A tryptophan on one strand of oxaloacetate tautomerase was the landmark of this site, offering a broad aromatic face to a 66-residue minibinder. All structures and effects on binding described here came from computation, and none was tested by experiment.

Target sequence: MRGEEPNLPKQADVGYRAVNALTGQGDPIMVPADATEMLQYQGEVVVVIGKECRNVSEAESLDYVLGYTIGNDVSERTWQRNDRTMWRAKNTDTFKPMGPWIATDLDPDELHVTIQVNERVVGDYDLYTAIFGVREYISKMSHYLTLVPGDILWMGTDGATENMKDGDVCDITVNGIGTLSNPVVWGKA

Starting binder: RPYEVHVDKDGRLVIDLAGLKPSPESFRRLLRAFAEAFAEVEAEGDTDPETKARRFAEKVDEILAR

In silico complex, binder last:
Amino acid sequence: MRGEEPNLPKQADVGYRAVNALTGQGDPIMVPADATEMLQYQGEVVVVIGKECRNVSEAESLDYVLGYTIGNDVSERTWQRNDRTMWRAKNTDTFKPMGPWIATDLDPDELHVTIQVNERVVGDYDLYTAIFGVREYISKMSHYLTLVPGDILWMGTDGATENMKDGDVCDITVNGIGTLSNPVVWGKA
Amino acid sequence: RPYEVHVDKDGRLVIDLAGLKPSPESFRRLLRAFAEAFAEVEAEGDTDPETKARRFAEKVDEILAR
């Protein structure tokens, strides 16, 4: 989970996010005035659970998926480093843009994520290159907690991330889904 | 309605979130309704994507009315 150095886990790991942080296509990412310059995007595929799912195998796991959408796991890295729980680093209102739509019947092994800031490509990756894939996360989580219809699983990002600034527009494109686009608006002190 | 449903060029059902601005309380209810409606339509066994999209929207409305 550290943004500046890959720390490859030996097993899948999960962090929770607050629903208040969700915002939609086109809505501004509203950054508190006391945020540092270390405000970064994380373009991610989001899995929407379609069926109650407990104790399922990896082979069965995709049967429980409604579909896929796009997320931006906006992170303030100074807060992330300094706050043990990462609460405001990850969960400040608007820090979880999601959308623009849920596409059903996709193959997660074929999904490619492209991230642009002001139309400059700043990252891209294939979802299948993730150390832990959609099937593994669903199966692993389902052995400890019941996933219910409408639960959303954010699959994580790959590659280095960069800072965003006031006035930037972040676009995340996934083939088969579309483009999630959100402007950055920095609050005044 | 905070969403629209259509069939894309590849025949897939797409749920356009039209403005993902439901209240925090309604967000979870809406996603659950989508998931339940999709499962019910799939269980009906229809193969026509446009019929499935229409049935999906009907079922979402039914579930949200419960």

The binder's second strand paired with the target backbone on either side of that tryptophan, Trp101, while its first helix lay across the neighboring surface. Each candidate was made from, and compared with, the best design so far, called the reference.

## Candidate 1: I15F, D16L, E36P

On the binder's strand, Ile15 packed against target Ile102 and hydrogen-bonded to its backbone, while Asp16 rested on Trp101. Binder Glu36, in the helix, grazed Pro149. The three substitutions together were expected to reduce affinity, and no reliable complex emerged. Proline may have disrupted the helix, or phenylalanine may have crowded the paired strands.

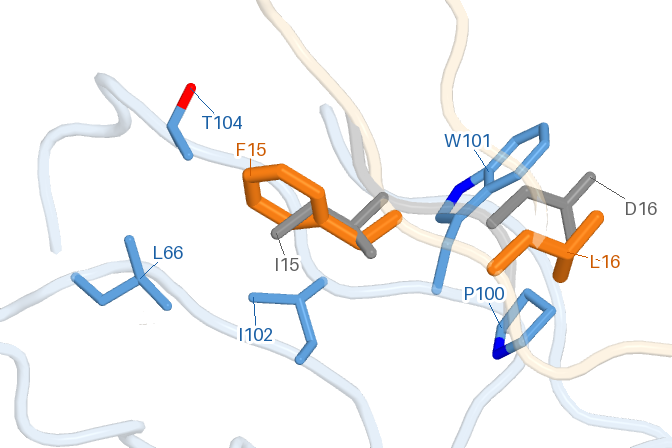
I15F and D16L near target Pro100, Trp101 and Ile102, with old side chains in gray, new ones in orange and target residues in blue. These views use one predicted model apiece and draw its polar contacts as dashes; only those that persist from model to model count as bonds in the text.

## Candidate 2: L17D, R32Q

Binder Leu17, just past the strand, bonded to the backbone of target Pro100 and packed against Pro100, Trp101 and Ile102. Binder Arg32 only skimmed Val148, Pro149 and Gly150. This candidate scored below the reference, with its placement uncertain. Putting a carboxylate among nonpolar side chains seemed the likelier cause, though neither substitution was tried alone.

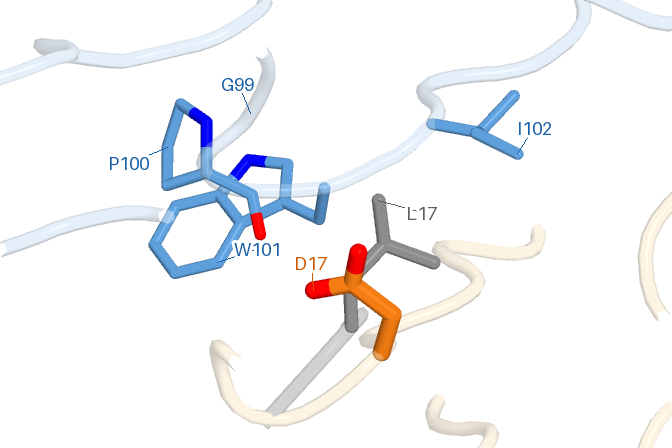
L17D beside target Pro100, Trp101 and Ile102.

## Candidate 3: I15F, F27Q

The binder's Ile15 lay against target Ile102, and its helical Phe27 against Leu22 and Met98. The predicted effect of replacing both was negative, and the binding arrangement was unresolved. Glutamine may have covered the nonpolar patch poorly, although I15F, shared with candidate 1, could also have been responsible.

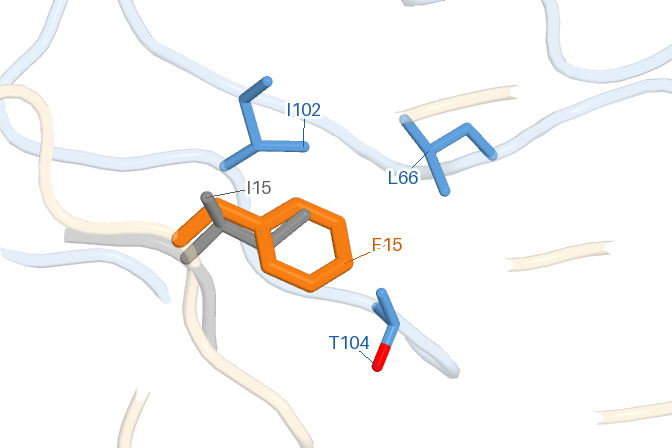
I15F with target Leu66, Ile102 and Thr104.

## Candidate 4: R12S, L13K

At the start of the binder's second strand, Arg12 packed against target Asp105 and Leu106. Binder Leu13 packed against Thr104 and hydrogen-bonded to it through its own backbone. The pair was predicted to be harmful and gave no dependable pose. Serine probably lacked arginine's reach, while lysine may have brought charge into a sheltered spot.

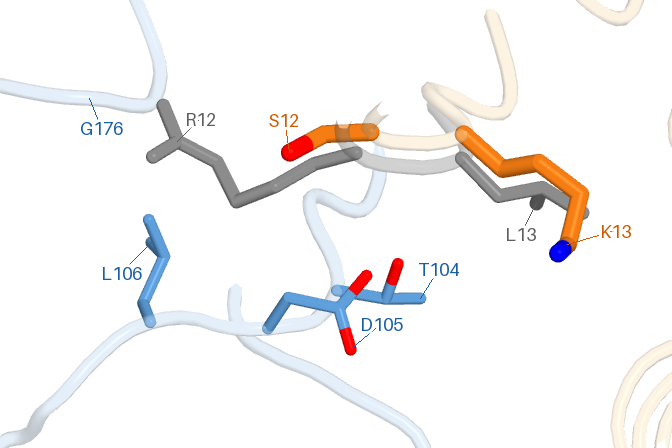
R12S and L13K near target Thr104, Asp105 and Leu106.

## Candidate 5: F38V

Phe38 extended from the binder's helix to target Leu66 and Thr104. Valine here was expected to reduce affinity, and the binder could no longer be placed with confidence. Being short and branched at its β-carbon, valine probably filled less of the space and suited the helix less well.

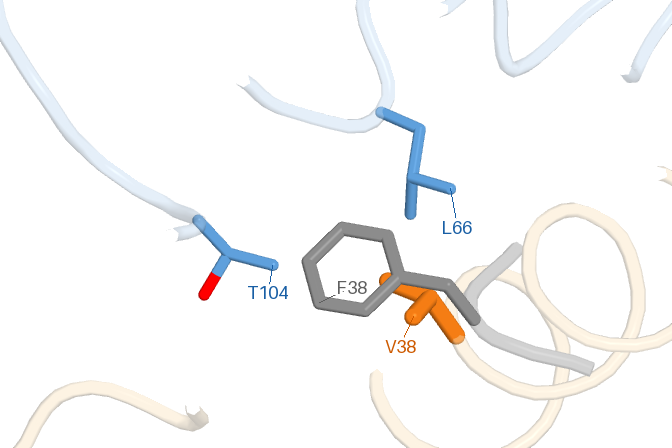
F38V facing target Leu66 and Thr104.

## Candidate 6: V14T, I15E, L31F

Binder Val14 packed against target Trp101, Ile15 against Ile102, and Leu31, in the helix, against Gly150. The candidate scored far below the reference, without a convincing complex. Burying glutamate beside Ile102 was a plausible cause, but the more polar threonine and bulkier phenylalanine could have contributed.

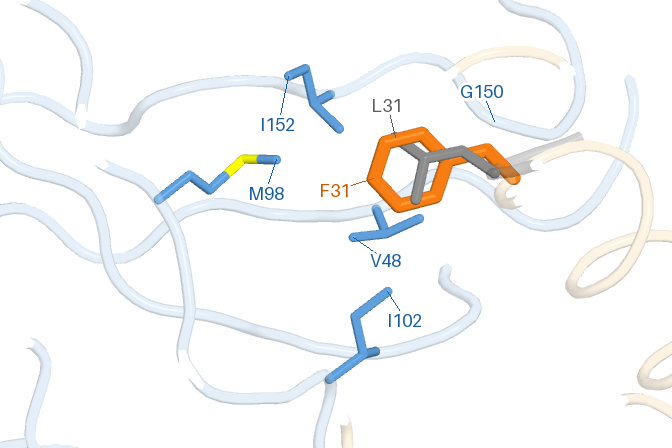
L31F among target Val48, Met98, Ile102, Gly150 and Ile152.

## Candidate 7: R28V

Arg28, on the binder's helix, made only glancing contact with target Val19. The predicted effect of this single substitution was strongly positive, and the candidate became the reference. Val28 now packed against Val19, while binder Lys21 lost its packing against Asp27 but kept their salt bridge. A compact hydrocarbon probably matched the target's valine better than a long, flexible, charged side chain had.

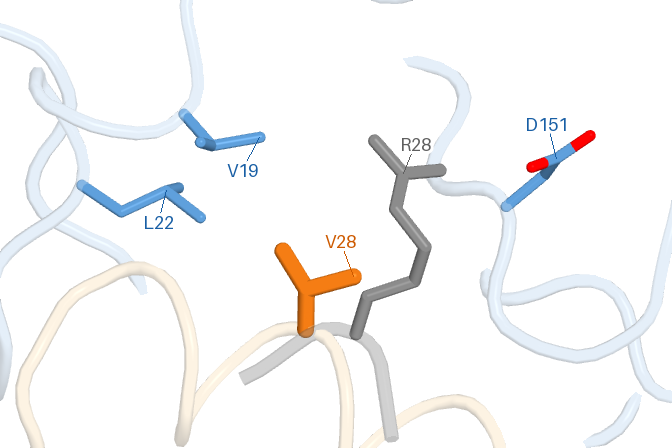
R28V near target Val19 and Leu22.

## Candidate 8: V14I, E36N

In the reference, binder Val14 rested on target Trp101, and Glu36 had settled against Pro149. The two substitutions were expected to enhance affinity and were carried forward. Ile14 retained Trp101 and also reached Ala103, whereas Asn36 only brushed Pro149. Isoleucine's extra carbon may have extended the packing while preserving the β-branching that suits a strand, though its contribution was not isolated.

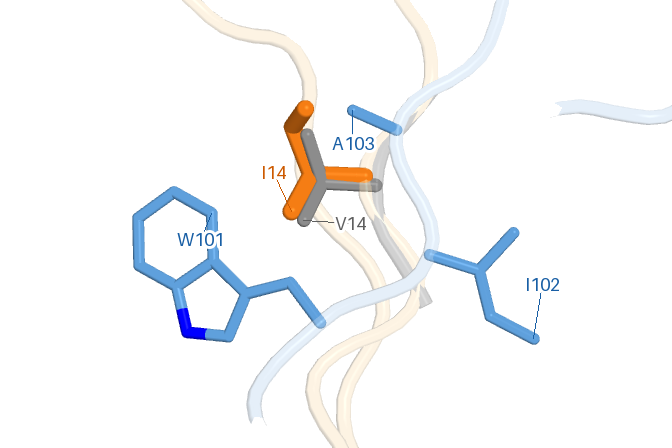
V14I beside target Trp101, Ile102 and Ala103.

## Candidate 9: A18T, F34L, F38M

Binder Ala18, in a loop, made a backbone hydrogen bond with target Pro100. On the helix, Phe34 packed against Ile102, and Phe38 against Leu66 and Thr104. This combination scored above the reference and replaced it.

Thr18 packed against Gln25 and Pro100 in place of the hydrogen bond, Leu34 lightly touched Leu66 and Ile102, and Met38 kept Leu66. Elsewhere, binder Phe27 gained contact with Thr23 and Ala39 with Lys51, while Leu13 lost its packing on Thr104 and Lys21 its salt bridge to Asp27. Slimmer side chains may have let the helix settle differently, with methionine retaining the length that valine had lacked.

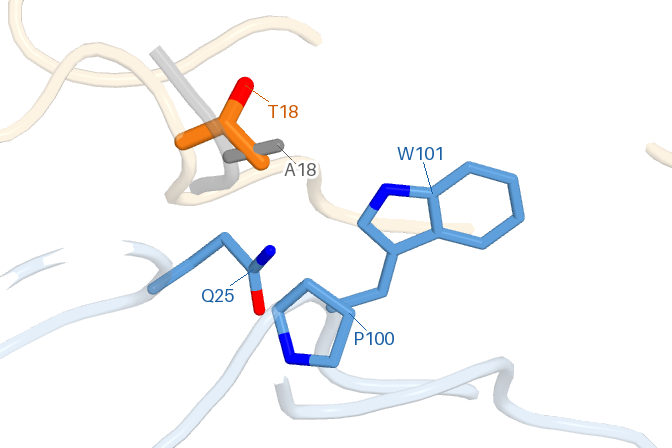
A18T near target Gln25, Pro100 and Trp101.

## Candidate 10: L13I, P22G, A39I

The backbone of binder Leu13 hydrogen-bonded to target Thr104. In the binder's loop, Pro22 grazed Thr23, Gly24 and Asp27, and on its helix Ala39 touched Lys51. The substitutions were predicted to be helpful, and all three were kept. Ile13 preserved the hydrogen bonds, Gly22 had no lasting contact, and Ile39 still packed against Lys51. The contacts did not explain the gain, though isoleucine might have steadied the strand or covered more of the lysine's hydrocarbon stem.

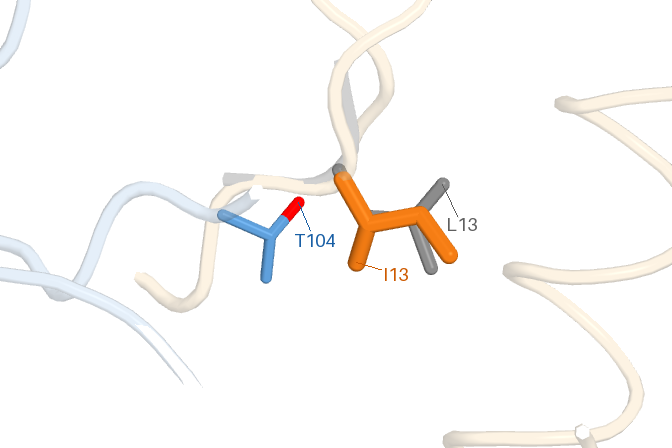
L13I next to target Thr104.

## Candidate 11: R32L, L34M, A35I

Along the binder's helix, Arg32 skimmed target Pro149 and Gly150, Leu34 skimmed Leu66 and Ile102, and Ala35 packed against Gly50 and Pro149. Together these substitutions were expected to reduce affinity sharply, and no trustworthy pose was found. Glycine lets a partner approach closely, so isoleucine may have been too large where alanine had fitted. The other two substitutions could not be ruled out.

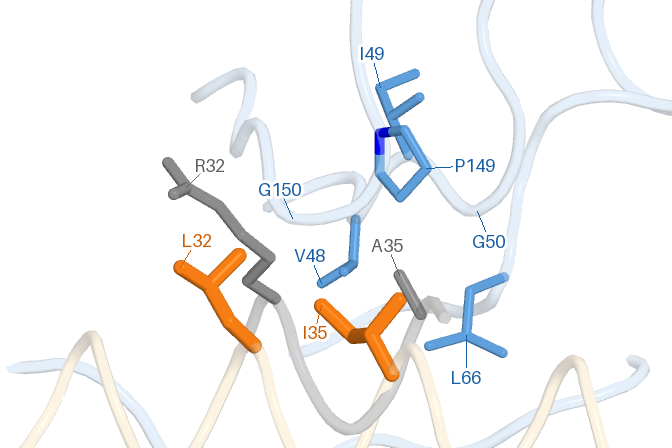
A35I and R32L near target Gly50, Pro149 and Gly150.

## Candidate 12: H6I, I13Y, I14Y

His6, on the binder's first strand, had come to rest on target Trp101. Binder Ile13 hydrogen-bonded to Thr104, and Ile14 packed against Trp101 and Ala103. The predicted effect was strongly negative. Yet all these contacts persisted, and Tyr13 added packing against Thr104, so the contacts offered no explanation. Adjacent tyrosines may have strained the fit, or isoleucine may have been a poor substitute for the histidine ring.

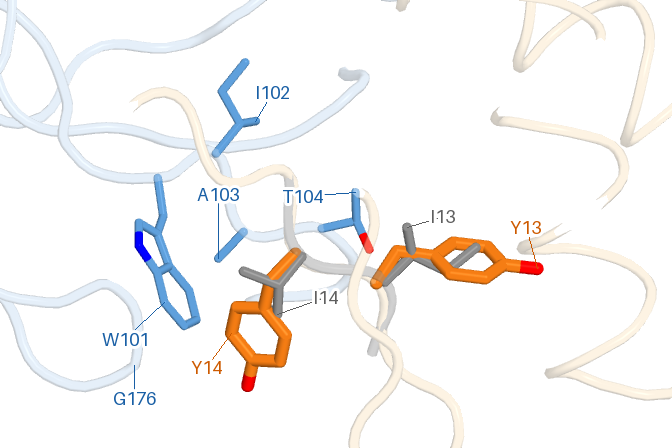
I13Y and I14Y along target Trp101, Ile102, Ala103 and Thr104.

## Candidate 13: L31E

Leu31, on the binder's helix, now packed against target Met98 and Gly150. Glutamate in its place was predicted to be harmful. It made only faint contact with Met98, Gly150 and Ile152. This nonpolar patch probably offered little to compensate a carboxylate for shedding its water.

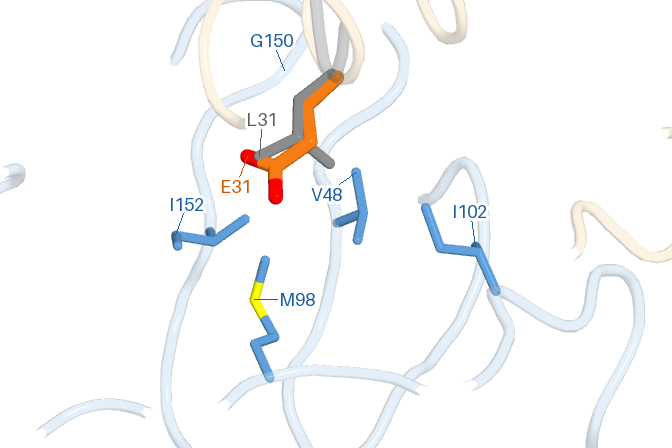
L31E among target Met98, Gly150 and Ile152.

## Candidate 14: R12N, N36V, M38V

Binder Arg12 packed against target Asp105 and Leu106 and by now also hydrogen-bonded to the Asp105 backbone. Binder Asn36 brushed Pro149, and Met38 packed against Leu66. The candidate scored far below the reference. Asn12 lost the hydrogen bond and only grazed Thr104 and Asp105, Val36 had no stable contact, and Val38 still reached Leu66. Shortening position 12 was a likely contributor, although valine at 38 had also been unfavorable alone.

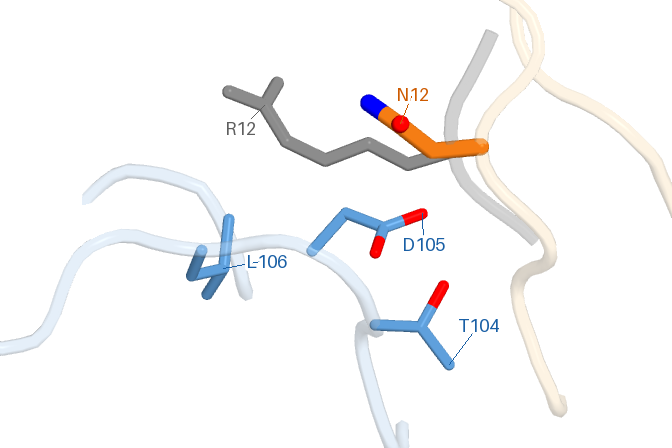
R12N near target Thr104, Asp105 and Leu106.

## Candidate 15: I14V, I15E, I39V

Binder Ile14 lay against target Trp101 and Ala103, Ile15 against Ile102, and Ile39 against Lys51. The predicted effect was strongly negative, and the complex could not be modeled reliably. The valines each removed just one carbon, so the likelier cause was glutamate beside Ile102, a substitution shared with candidate 6.

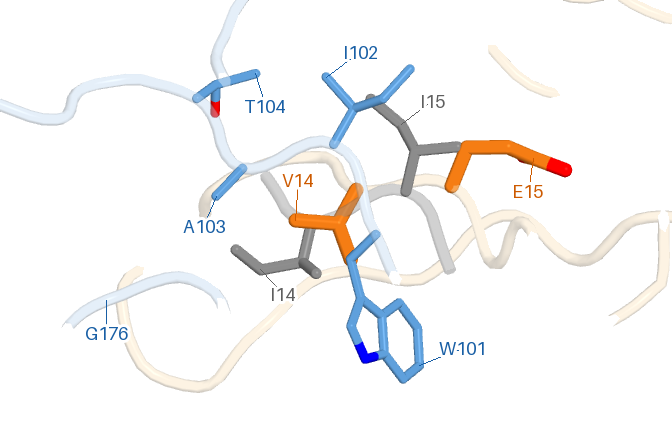
I14V and I15E beside target Trp101, Ile102 and Ala103.

## What the predictions favored

Candidate 10 was the best overall, scoring far above the starting binder with a confidently modeled interface. It carried L13I, V14I, A18T, P22G, R28V, F34L, E36N, F38M and A39I.

Final binder: RPYEVHVDKDGRIIIDLTGLKGSPESFVRLLRALANAMIEVEAEGDTDPETKARRFAEKVDEILAR

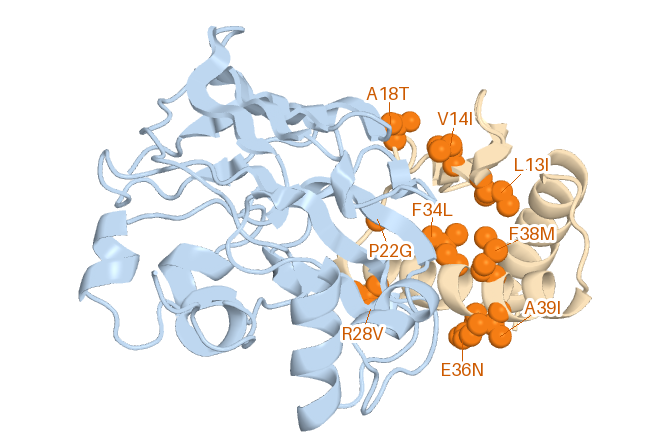
The whole final complex, with the target in pale blue, the binder in pale orange and side chains that differ from the start as orange spheres.

The predictions favored a binder whose backbone at positions 13, 15 and 17 paired with target Thr104, Ile102 and Pro100. Aliphatic side chains suited this stretch: isoleucine at 13, 14 and 15, and leucine at 17. Binder His6, Ile14 and Asp16 covered Trp101, while the long Arg12 at one end reached Asp105 and Thr18 at the other met Gln25.

On the binder's helix, the clearest predicted gain came from valine at 28, against target Val19. The favored design also placed phenylalanine at 27 and leucine at 31 against Met98, a small alanine at 35 against Gly50, a long nonpolar residue at 38 against Leu66, and isoleucine at 39 against Lys51.

Single substitutions argued against glutamate at binder position 31 and valine at 38. More tentatively, because they came in combinations, the predictions also argued for avoiding acidic residues at 15 and 17, aromatic rings at 13 to 15, short side chains at 12, bulk at 35 and proline within the helix.